The target is a DNA-binding transcriptional regulator of the MarR family.

Target sequence: MELHDCMNFLLSVSQNKVFKHFSKLLQEYKLTPAQYGVLNCLWQDGALSPKQIGALLHLEAPTVSGILDRMQKADLIERSIDENSRRNVWVIPTEKANAMKDPIEKVTQQLNTVVLKDLADDETLVLKKALTTIITSDFHEDV

Starting antibody Fv, numbered sequentially along each chain: VH: QVQLVQSGAEVKKPGSSVKVSCKASGGTYIIYGISWVRQAPGQGLEWMGGIDTLDGKTNYAQKFQGRVTITADESSAYMELSSLRSEDTAVYYCATEDGRYGLEYFAYWGQGTLVTVSS VL: DIQMTQSPSTLSASVGDRVTITCRASQNINDELAWYQQKPGKAPNLLIYKASILHTGVPSRFSGSGSGTEFTLTISSLQPDDLATYYCQQYYDNYTFGQGTKVEVK

The predicted pose of the binder on its target:
């Protein structure tokens, strides 16, 4: 198999290129792409537990916990303990984080414009459908 | 993988200064923080300070406040220690946080730079 | 500064022994604790982060536990390759290392 036909290679190089560009655009707001992911979940769905955030972002519990620790130190989120269960932690964005919502939405539109600029509209549609299918697919080897 | 390569060993006289460099290369990650950790002969690890590469903000351990200056550019970090004493003889390491998610432990370390302070 | 106190300072054990190293923080650091292994003449290597999570490539005989102020590194069956000095390190507020624990073979 030629390297340019390898899905792992194509996705890894593409992801790295998009990740670096997004990180540069986010630098003005002192955010990382992972922190944006957390805030987007909270802006869309409201208060979430760390487990729910992990499920939405496809991240393991220790990784989510580490991201949240850094975000709390940066005053981007608050964590509160559910009075009915000490194991339940709810995450909410701060006023500082909420003030960034509209500017960050513009940044993500800028990112998509740059990333997709050389694709036709039908190519973009197929790409998003294909990537979504891969994300939701179960990679277990049946039979 | 991120690789951290440091400048070579130095011999200094008491009262002078030393500047150690740390160059980051390789890997697909972004480096969010670089710290400097020293180890005197036969002694433990001692964090000196670090720099946040997103905003250039520095933090220093109380012991080194006023004597250490940490700076960074696009691919490198620098640690300068002034008013050197014989007790500053040590191996100086740079270390970085996890670059993919910005986690705050030291996943990558430089090879170390021996600084010897003697008359 | 948050102080980290390791015990013991030196530990002698035989190959195959269960080895336990403890680390105490001067205040609550939640689970923001890492463990490092250092061999003579080499830079430290990350073993464990978030008190209990093994870094990629670390043998499963290493484990970590604890939260708050009390933490433990365990080597379930000591191997010759594990002869090193071990350091705990908090990353809750800046960084502080324990003084180290040197593991020697009897």
């Amino acid at each position: 198999m030629e390297l340019h036909d390898c899905m792992n290679f194509l996705l890894s190089v593409s992801q790295n290129k998009v990740f670096k560009h997004f990180s540069k655009l986010l630098q003005e707001y002192k955010l990382t792409p992972a922190q944006y992911g957390v805030l987007n979940c909270l802006w869309q769905d409201g208060a979430l537990s760390p487990k729910q955030i992990g499920a939405l972002l496809h991240l393991e519990a220790p990784t989510v916990s580490g991201i949240l620790d850094r975000m709390q130190k940066a005053d981007l989120i608050e964590r509160s303990i559910d009075e009915n269960s000490r194991r339940n932690v709810w995450v909410i964005p701060t006023e500082k984080a909420n003030a960034m919502k509209d500017p960050i939405e513009k940044v993500t539109q800028q990112l998509n414009t740059v990333v997709l600029k050389d694709l036709a509209d039908d190519e973009t549609l197929v790409l998003k459908k294909a990537l979504t299918t891969i994300i939701t697919s179960d990679f277990h080897e049946d039979v | 993988q991120v690789q951290l390569v440091q400048s070579g060993a130095e011999v200094k006289k008491p009262g002078s200064s030393v500047k150690v460099s740390c160059k980051a290369s390789g890997g697909t990650y972004i480096i969010y923080g670089i710290s400097w950790v020293r180890q005197a002969p036969g002694q433990g690890l001692e964090w000196m300070g670090g720099i946040d590469t997103l905003d250039g903000k520095t933090n220093y351990a109380q012991k080194f406040q006023g004597r250490v200056t940490i700076t960074a550019d696009e691919s490198s970090a620098y640690m300068e220690l002034s008013s050197l004493r014989s007790e500053d003889t040590a191996v100086y390491y740079c270390a970085t946080e996890d670059g993919r998610y910005g986690l705050e432990y030291f996943a990558y370390w430089g090879q170390g730079t021996l600084v010897t302070v003697s008359s | 500064d948050i102080q980290m106190t390791q015990s013991p300072s030196t530990l002698s054990a035989s190959v195959g022994d269960r080895v336990t190293i403890t680390c105490r923080a001067s205040q609550n650091i939640n689970d923001e604790l890492a463990w490092y292994q250092q061999k003579p003449g080499k830079a430290p290597n990350l073993l464990i982060y978030k008190a209990s999570i093994l870094h990629t490539g670390v043998p499963s005989r290493f484990s970590g536990s604890g939260s708050g102020t009390e933490f433990t590194l365990t080597i379930s069956s000591l191997q010759p390759d594990d002869l090193a000095t071990y350091y705990c390190q908090q990353y809750y507020d800046n960084y502080t290392f324990g003084q180290g624990t040197k593991v020697e073979v009897k």

All structures and binding effects described here are computed and have not been tested experimentally.

## Trial 1

Heavy-chain Tyr29→Phe changes a residue with no stable target contact, and light-chain Ile53→Val shortens one resting on target Pro62. The pair ranks higher than the starting design and becomes the current lead. Val53 still meets Pro62, while Phe29 reaches target Phe19. This aromatic contact may help, although neither edit is tested alone.

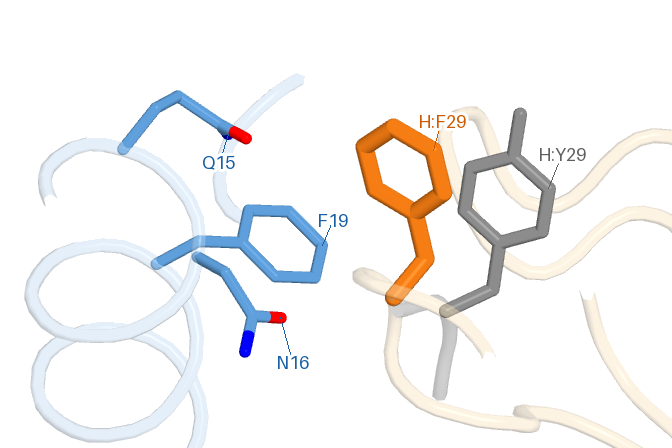
Heavy-chain Tyr29→Phe with target Gln15, Asn16 and Phe19, showing the old side chain in gray, the new in orange and target residues in blue. Dashes in these pictures mark polar contacts in a single prediction; some don't hold up in repeat predictions, and the text doesn't count them.

## Trial 2

Light-chain Tyr49→Trp enlarges a framework residue that only grazes target Pro62. The edit is predicted to strengthen binding and is kept. Trp49 lies against Pro62, and light-chain Lys50 settles onto target Ser65. The broader ring probably covers the proline better, outweighing a lost salt bridge between heavy-chain Asp52 and target Arg70.

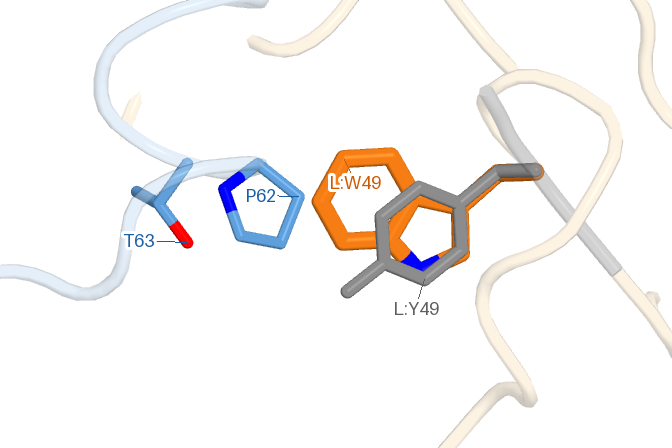
Light-chain Tyr49→Trp with target Pro62 and Thr63.

## Trial 3

Heavy-chain Thr28→Asn and Asp55→Ser alter residues touching target Asn16 and Lys30, respectively. The ranking hardly moves, so the current lead stands. Both contacts persist, suggesting that other small polar side chains can serve here.

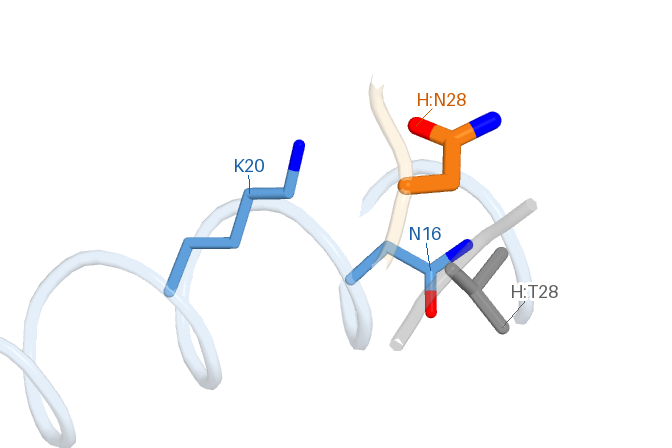
Heavy-chain Thr28→Asn with target Asn16 and Lys20.

## Trial 4

Heavy-chain Gly99→Ser adds a side chain where CDR-H3 brushes target Phe19. The edit is predicted to be tolerated, without benefit, and is not adopted. Serine makes the same marginal contact.

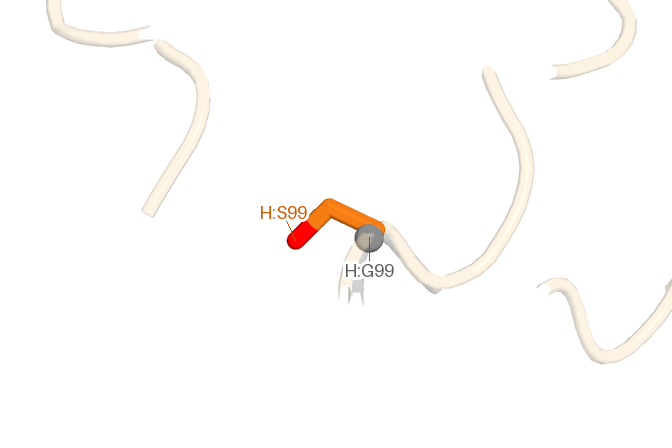
Heavy-chain Gly99→Ser, with no target residue near enough to be drawn.

## Trial 5

Light-chain Asp31→Trp removes a negative charge near target Asp69, and light-chain Tyr92→Trp changes a residue with a backbone hydrogen bond to target Lys73. This design is predicted to bind much worse and is dropped.

Trp92 keeps the bond and leans on Lys73, but Trp31 finds no stable partner. Light-chain Glu32 loses its packing against Asp69, and heavy-chain Leu54 leaves target Lys30. The bulky rings may shift the antibody, cancelling any relief of charge repulsion.

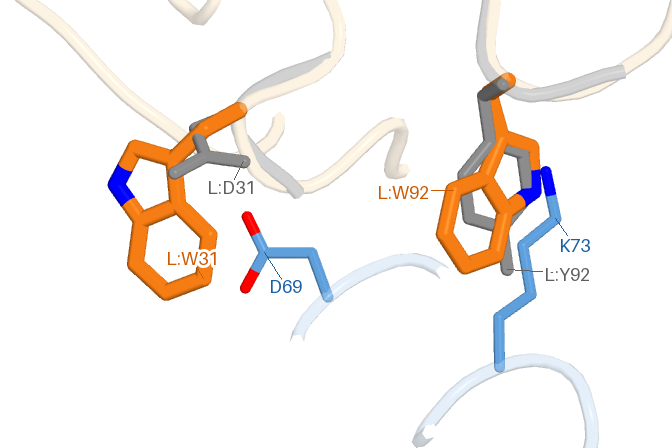
Light-chain Tyr92→Trp and Asp31→Trp with target Asp69 and Lys73, the old binder overlaid on the new pose.

## Trial 6

Heavy-chain Tyr101→Trp enlarges the ring lying against target Leu59, Thr63 and Ile67. It ranks about level with the current lead, which is retained. Trp101 keeps these contacts and adds target Ala34, so the patch appears to have room for a larger ring without rewarding it.

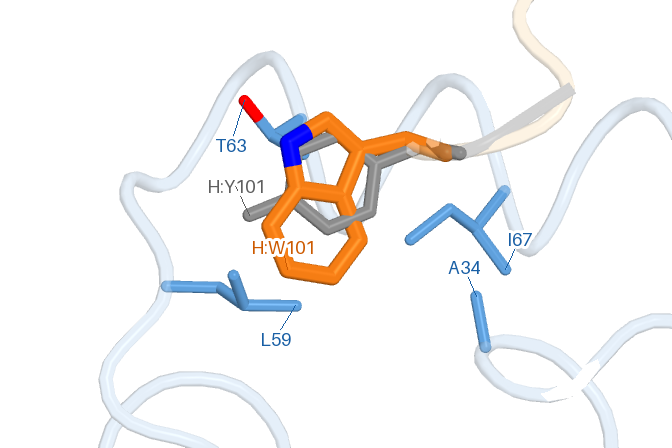
Heavy-chain Tyr101→Trp with target Ala34, Leu59, Thr63 and Ile67.

## Trial 7

Heavy-chain Ile30→Pro replaces a residue spanning target Phe19, Lys20 and Ser23, while light-chain Trp49→Lys replaces the ring on target Pro62. The combination is predicted to be strongly damaging and is discarded. Pro30 touches only Phe19, Lys49 has no stable contact, and light-chain Lys50 no longer packs against target Ser65. Lost nonpolar coverage at either site could be responsible.

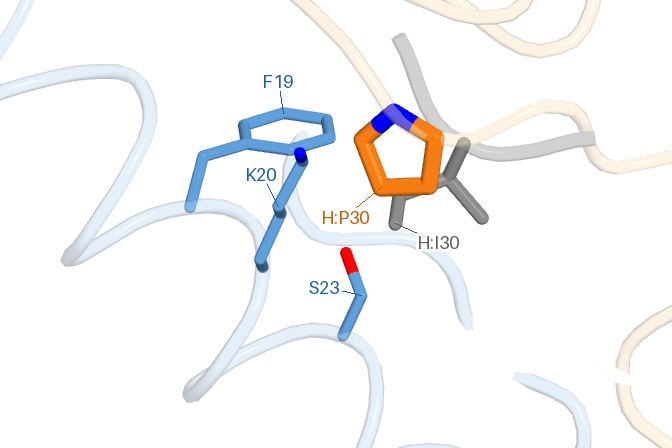
Heavy-chain Ile30→Pro with target Phe19, Lys20 and Ser23.

## Trial 8

Heavy-chain Tyr101→Phe removes the hydroxyl from the ring contacting target Leu59, Thr63 and Ile67. Predicted binding is essentially unchanged, and tyrosine stays. Phe101 touches the same residues, suggesting that the ring does the work on this largely hydrophobic patch.

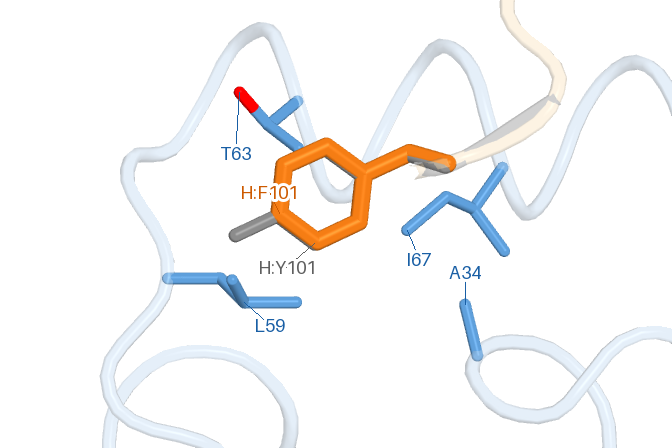
Heavy-chain Tyr101→Phe with target Ala34, Leu59, Thr63 and Ile67.

## Trial 9

Heavy-chain Gly33→Glu and Gly102→Tyr add side chains where Gly33 has no stable contact and Gly102 has a backbone hydrogen bond to target Arg70. The pair comes out ahead in the prediction and becomes the current lead.

Glu33 forms a salt bridge with Arg70, while Tyr102 keeps the hydrogen bond and packs against Arg70 and target Thr32. Heavy-chain Asp52 regains its bridge to Arg70 as heavy-chain Glu97 loses its own. Surrounding the arginine with acids and a ring plausibly explains the gain, though the edits' shares cannot be separated.

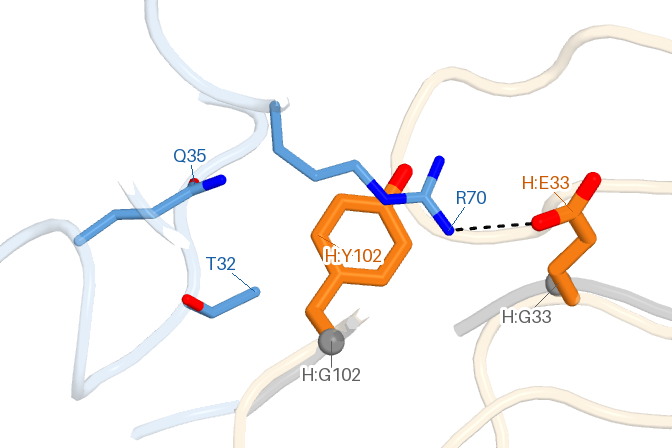
Heavy-chain Gly102→Tyr and Gly33→Glu with target Thr32, Gln35 and Arg70.

## Trial 10

Heavy-chain Tyr102→Phe removes the hydroxyl from a residue that packs against target Thr32 and Arg70 and makes a backbone hydrogen bond to the latter. The design ranks far lower and is set aside.

Phe102 keeps the packing but loses the bond. The heavy-chain Asp52 bridge to Arg70 and the heavy-chain Thr53 backbone bond to target Gln27 also disappear. Since glycine could make the bond at position 102, the hydroxyl may act indirectly by positioning the ring and its loop.

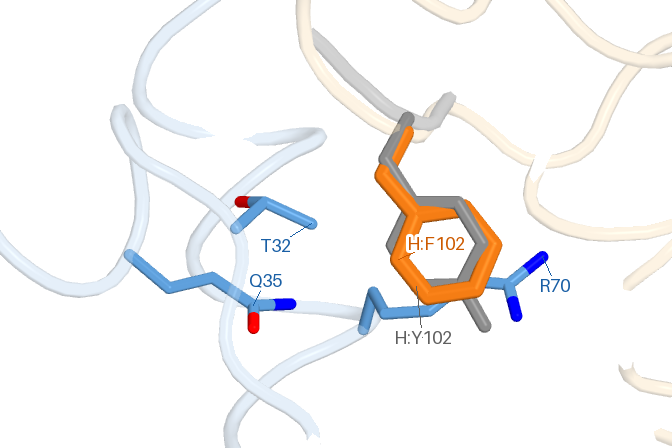
Heavy-chain Tyr102→Phe with target Thr32, Gln35 and Arg70.

## Trial 11

Heavy-chain Leu54→Tyr changes the residue nestled against the target loop of Lys30, Leu31 and Thr32. It is predicted to weaken binding sharply, so leucine stays. Tyr54 lies against target Gln27 and Glu28 instead, heavy-chain Asp52 switches from target Arg70 to Lys30, and heavy-chain Ile30 leaves target Phe19 and Lys20. The ring seems to fit the loop poorly, displacing neighboring contacts.

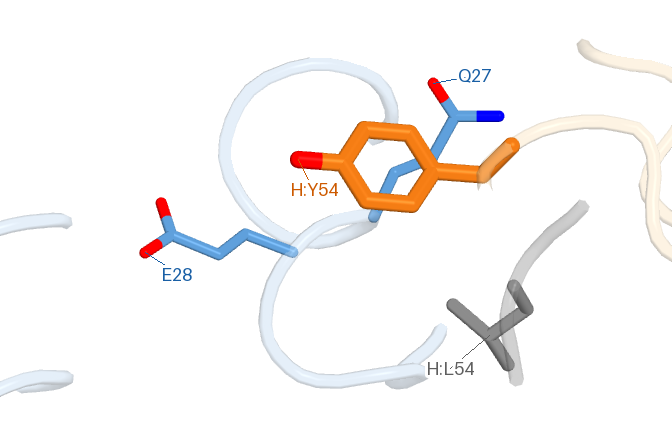
Heavy-chain Leu54→Tyr with target Gln27 and Glu28, the old binder overlaid on the new pose.

## Trial 12

Heavy-chain Tyr101→Ile and Tyr102→Trp replace the rings covering target Leu59, Thr63 and Ile67, and target Thr32 and Arg70, respectively. The pair comes out far behind in the prediction and is not kept. Ile101 reaches only Ile67. Trp102, like phenylalanine, keeps the packing but loses the backbone bond to Arg70, and the heavy-chain Asp52 bridge breaks again. Either edit could account for the decline.

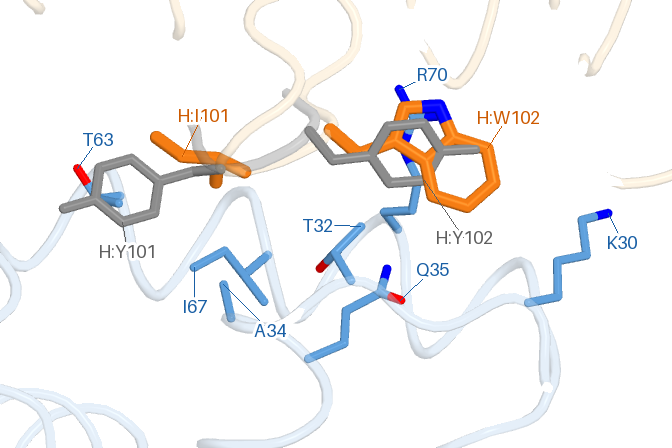
Heavy-chain Tyr102→Trp and Tyr101→Ile with target Lys30, Thr32, Ala34, Gln35, Thr63, Ile67 and Arg70.

## Trial 13

Heavy-chain Tyr32→Asp replaces a residue that hydrogen-bonds to target Ser23 and rests on target Thr32, while heavy-chain Asp52→Gly removes an acid paired with target Arg70. Binding is predicted to be much worse, and the current lead is unchanged. Neither new residue holds a stable contact, and heavy-chain Glu33 also loses its bridge to Arg70. Both replacements are probably too short to reach the former partners.

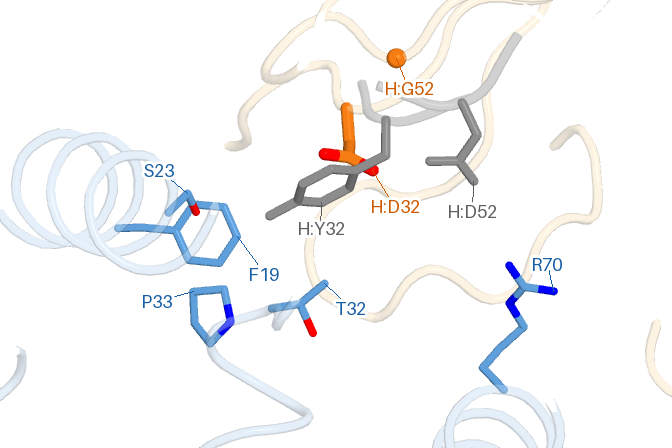
Heavy-chain Tyr32→Asp and Asp52→Gly with target Phe19, Ser23, Thr32, Pro33 and Arg70.

## Trial 14

Heavy-chain Tyr32→Leu alters the contact with target Ser23 and Thr32, and heavy-chain Leu54→Phe alters that with target Lys30, Leu31 and Thr32. This pair ranks far lower and is rejected. Leu32 loses the hydrogen bond and only skims Thr32, while Phe54 trades Thr32 for target Gln27. Target Arg70 also loses its bonds to heavy-chain Asp52 and Leu103. Reduced coverage of Thr32 from both sides may contribute.

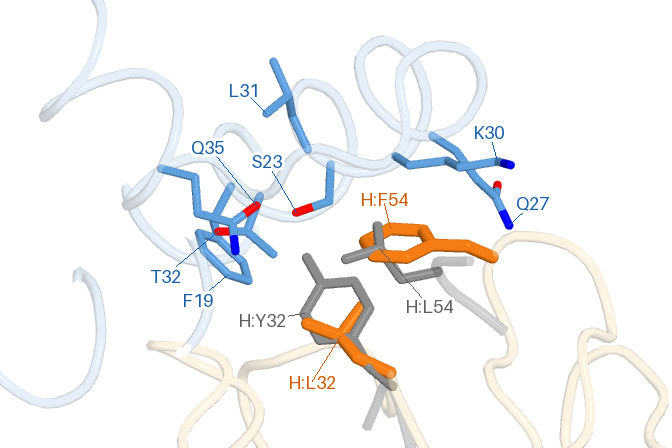
Heavy-chain Leu54→Phe and Tyr32→Leu with target Phe19, Ser23, Gln27, Lys30, Leu31, Thr32 and Gln35.

## Trial 15

Heavy-chain Ile30→Tyr changes the residue on target Phe19, Lys20 and Ser23. Light-chain Glu32→Phe removes an acid that lies against the like-charged target Asp69 and bridges to target Lys73. Together they are predicted to weaken binding, and neither is retained.

Tyr30 keeps Ser23 and hydrogen-bonds to target Gln27, but leaves Phe19 and Lys20. Phe32 touches Asp69 and Lys73 without a salt bridge. These losses apparently outweigh the new bond and reduced repulsion.

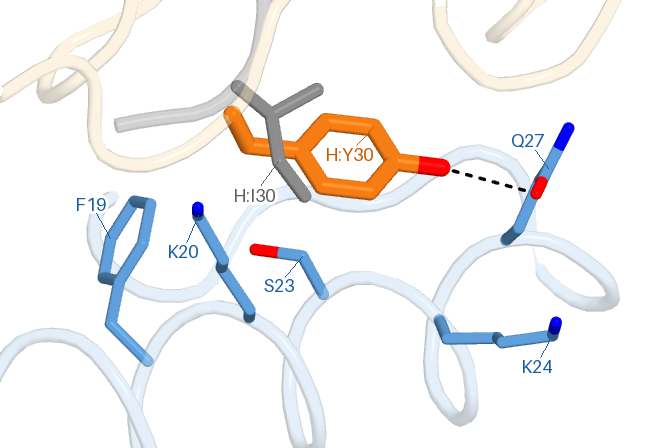
Heavy-chain Ile30→Tyr with target Phe19, Lys20, Ser23, Lys24 and Gln27.

## Trial 16

Light-chain Tyr92→Asn and Tyr95→Val shrink residues that, respectively, make a backbone hydrogen bond to target Lys73 and graze target Arg70. The design ranks lower and is not adopted. Asn92 keeps the bond, Val95 has no stable contact, and light-chain Glu32 loses its packing against target Asp69. These modest changes do not clearly explain the result.

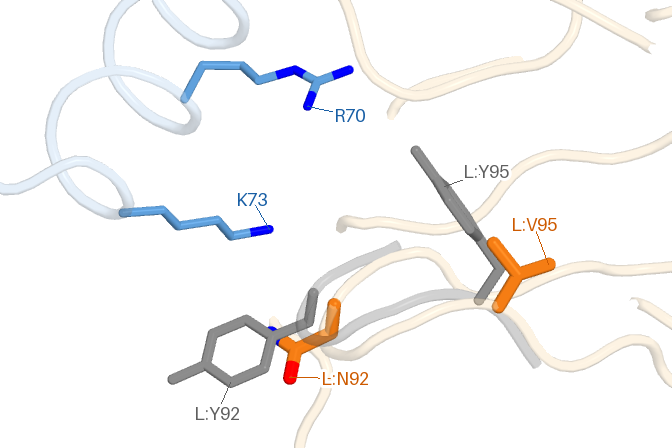
Light-chain Tyr92→Asn and Tyr95→Val with target Arg70 and Lys73.

## Final design and target preferences

The best design comes from trial 9 and ranks far higher than the start, with a confidently predicted interface. It carries heavy-chain Tyr29→Phe, Gly33→Glu and Gly102→Tyr, and light-chain Tyr49→Trp and Ile53→Val.

Final sequence: VH: QVQLVQSGAEVKKPGSSVKVSCKASGGTFIIYEISWVRQAPGQGLEWMGGIDTLDGKTNYAQKFQGRVTITADESSAYMELSSLRSEDTAVYYCATEDGRYYLEYFAYWGQGTLVTVSS VL: DIQMTQSPSTLSASVGDRVTITCRASQNINDELAWYQQKPGKAPNLLIWKASVLHTGVPSRFSGSGSGTEFTLTISSLQPDDLATYYCQQYYDNYTFGQGTKVEVK

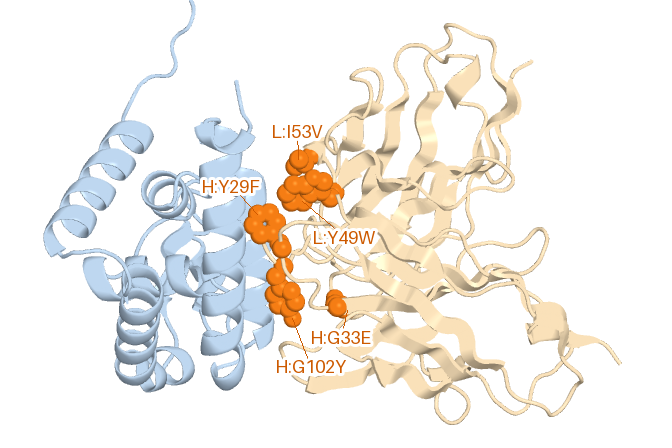
The final complex, with the target in pale blue, the binder in pale orange and side chains that differ from the start as orange spheres.

The predictions favor enclosing target Arg70 with acids at heavy-chain 33 and 52 and tyrosine at heavy-chain 102. Nearby, heavy-chain Glu104 and light-chain Glu32 pair with target Lys73, and light-chain Lys50 with target Asp69.

Nonpolar surfaces favor matching side chains: phenylalanine and isoleucine at heavy-chain 29 and 30 against target Phe19, tryptophan at light-chain 49 over target Pro62, and tyrosine, phenylalanine or tryptophan at heavy-chain 101 against target Leu59, Thr63 and Ile67. Around target Thr32, the preferred heavy-chain residues are Leu54 and Tyr32, the latter also bonding to target Ser23. Heavy-chain 28, 55 and 99 tolerate the small polar replacements tried.

The clearest changes to avoid, each predicted to be costly alone, are phenylalanine at heavy-chain 102 and tyrosine at heavy-chain 54. Paired edits also argue, less directly, against shortening heavy-chain Tyr32, replacing heavy-chain Ile30 or removing acids near target Asp69 in favor of bulky rings.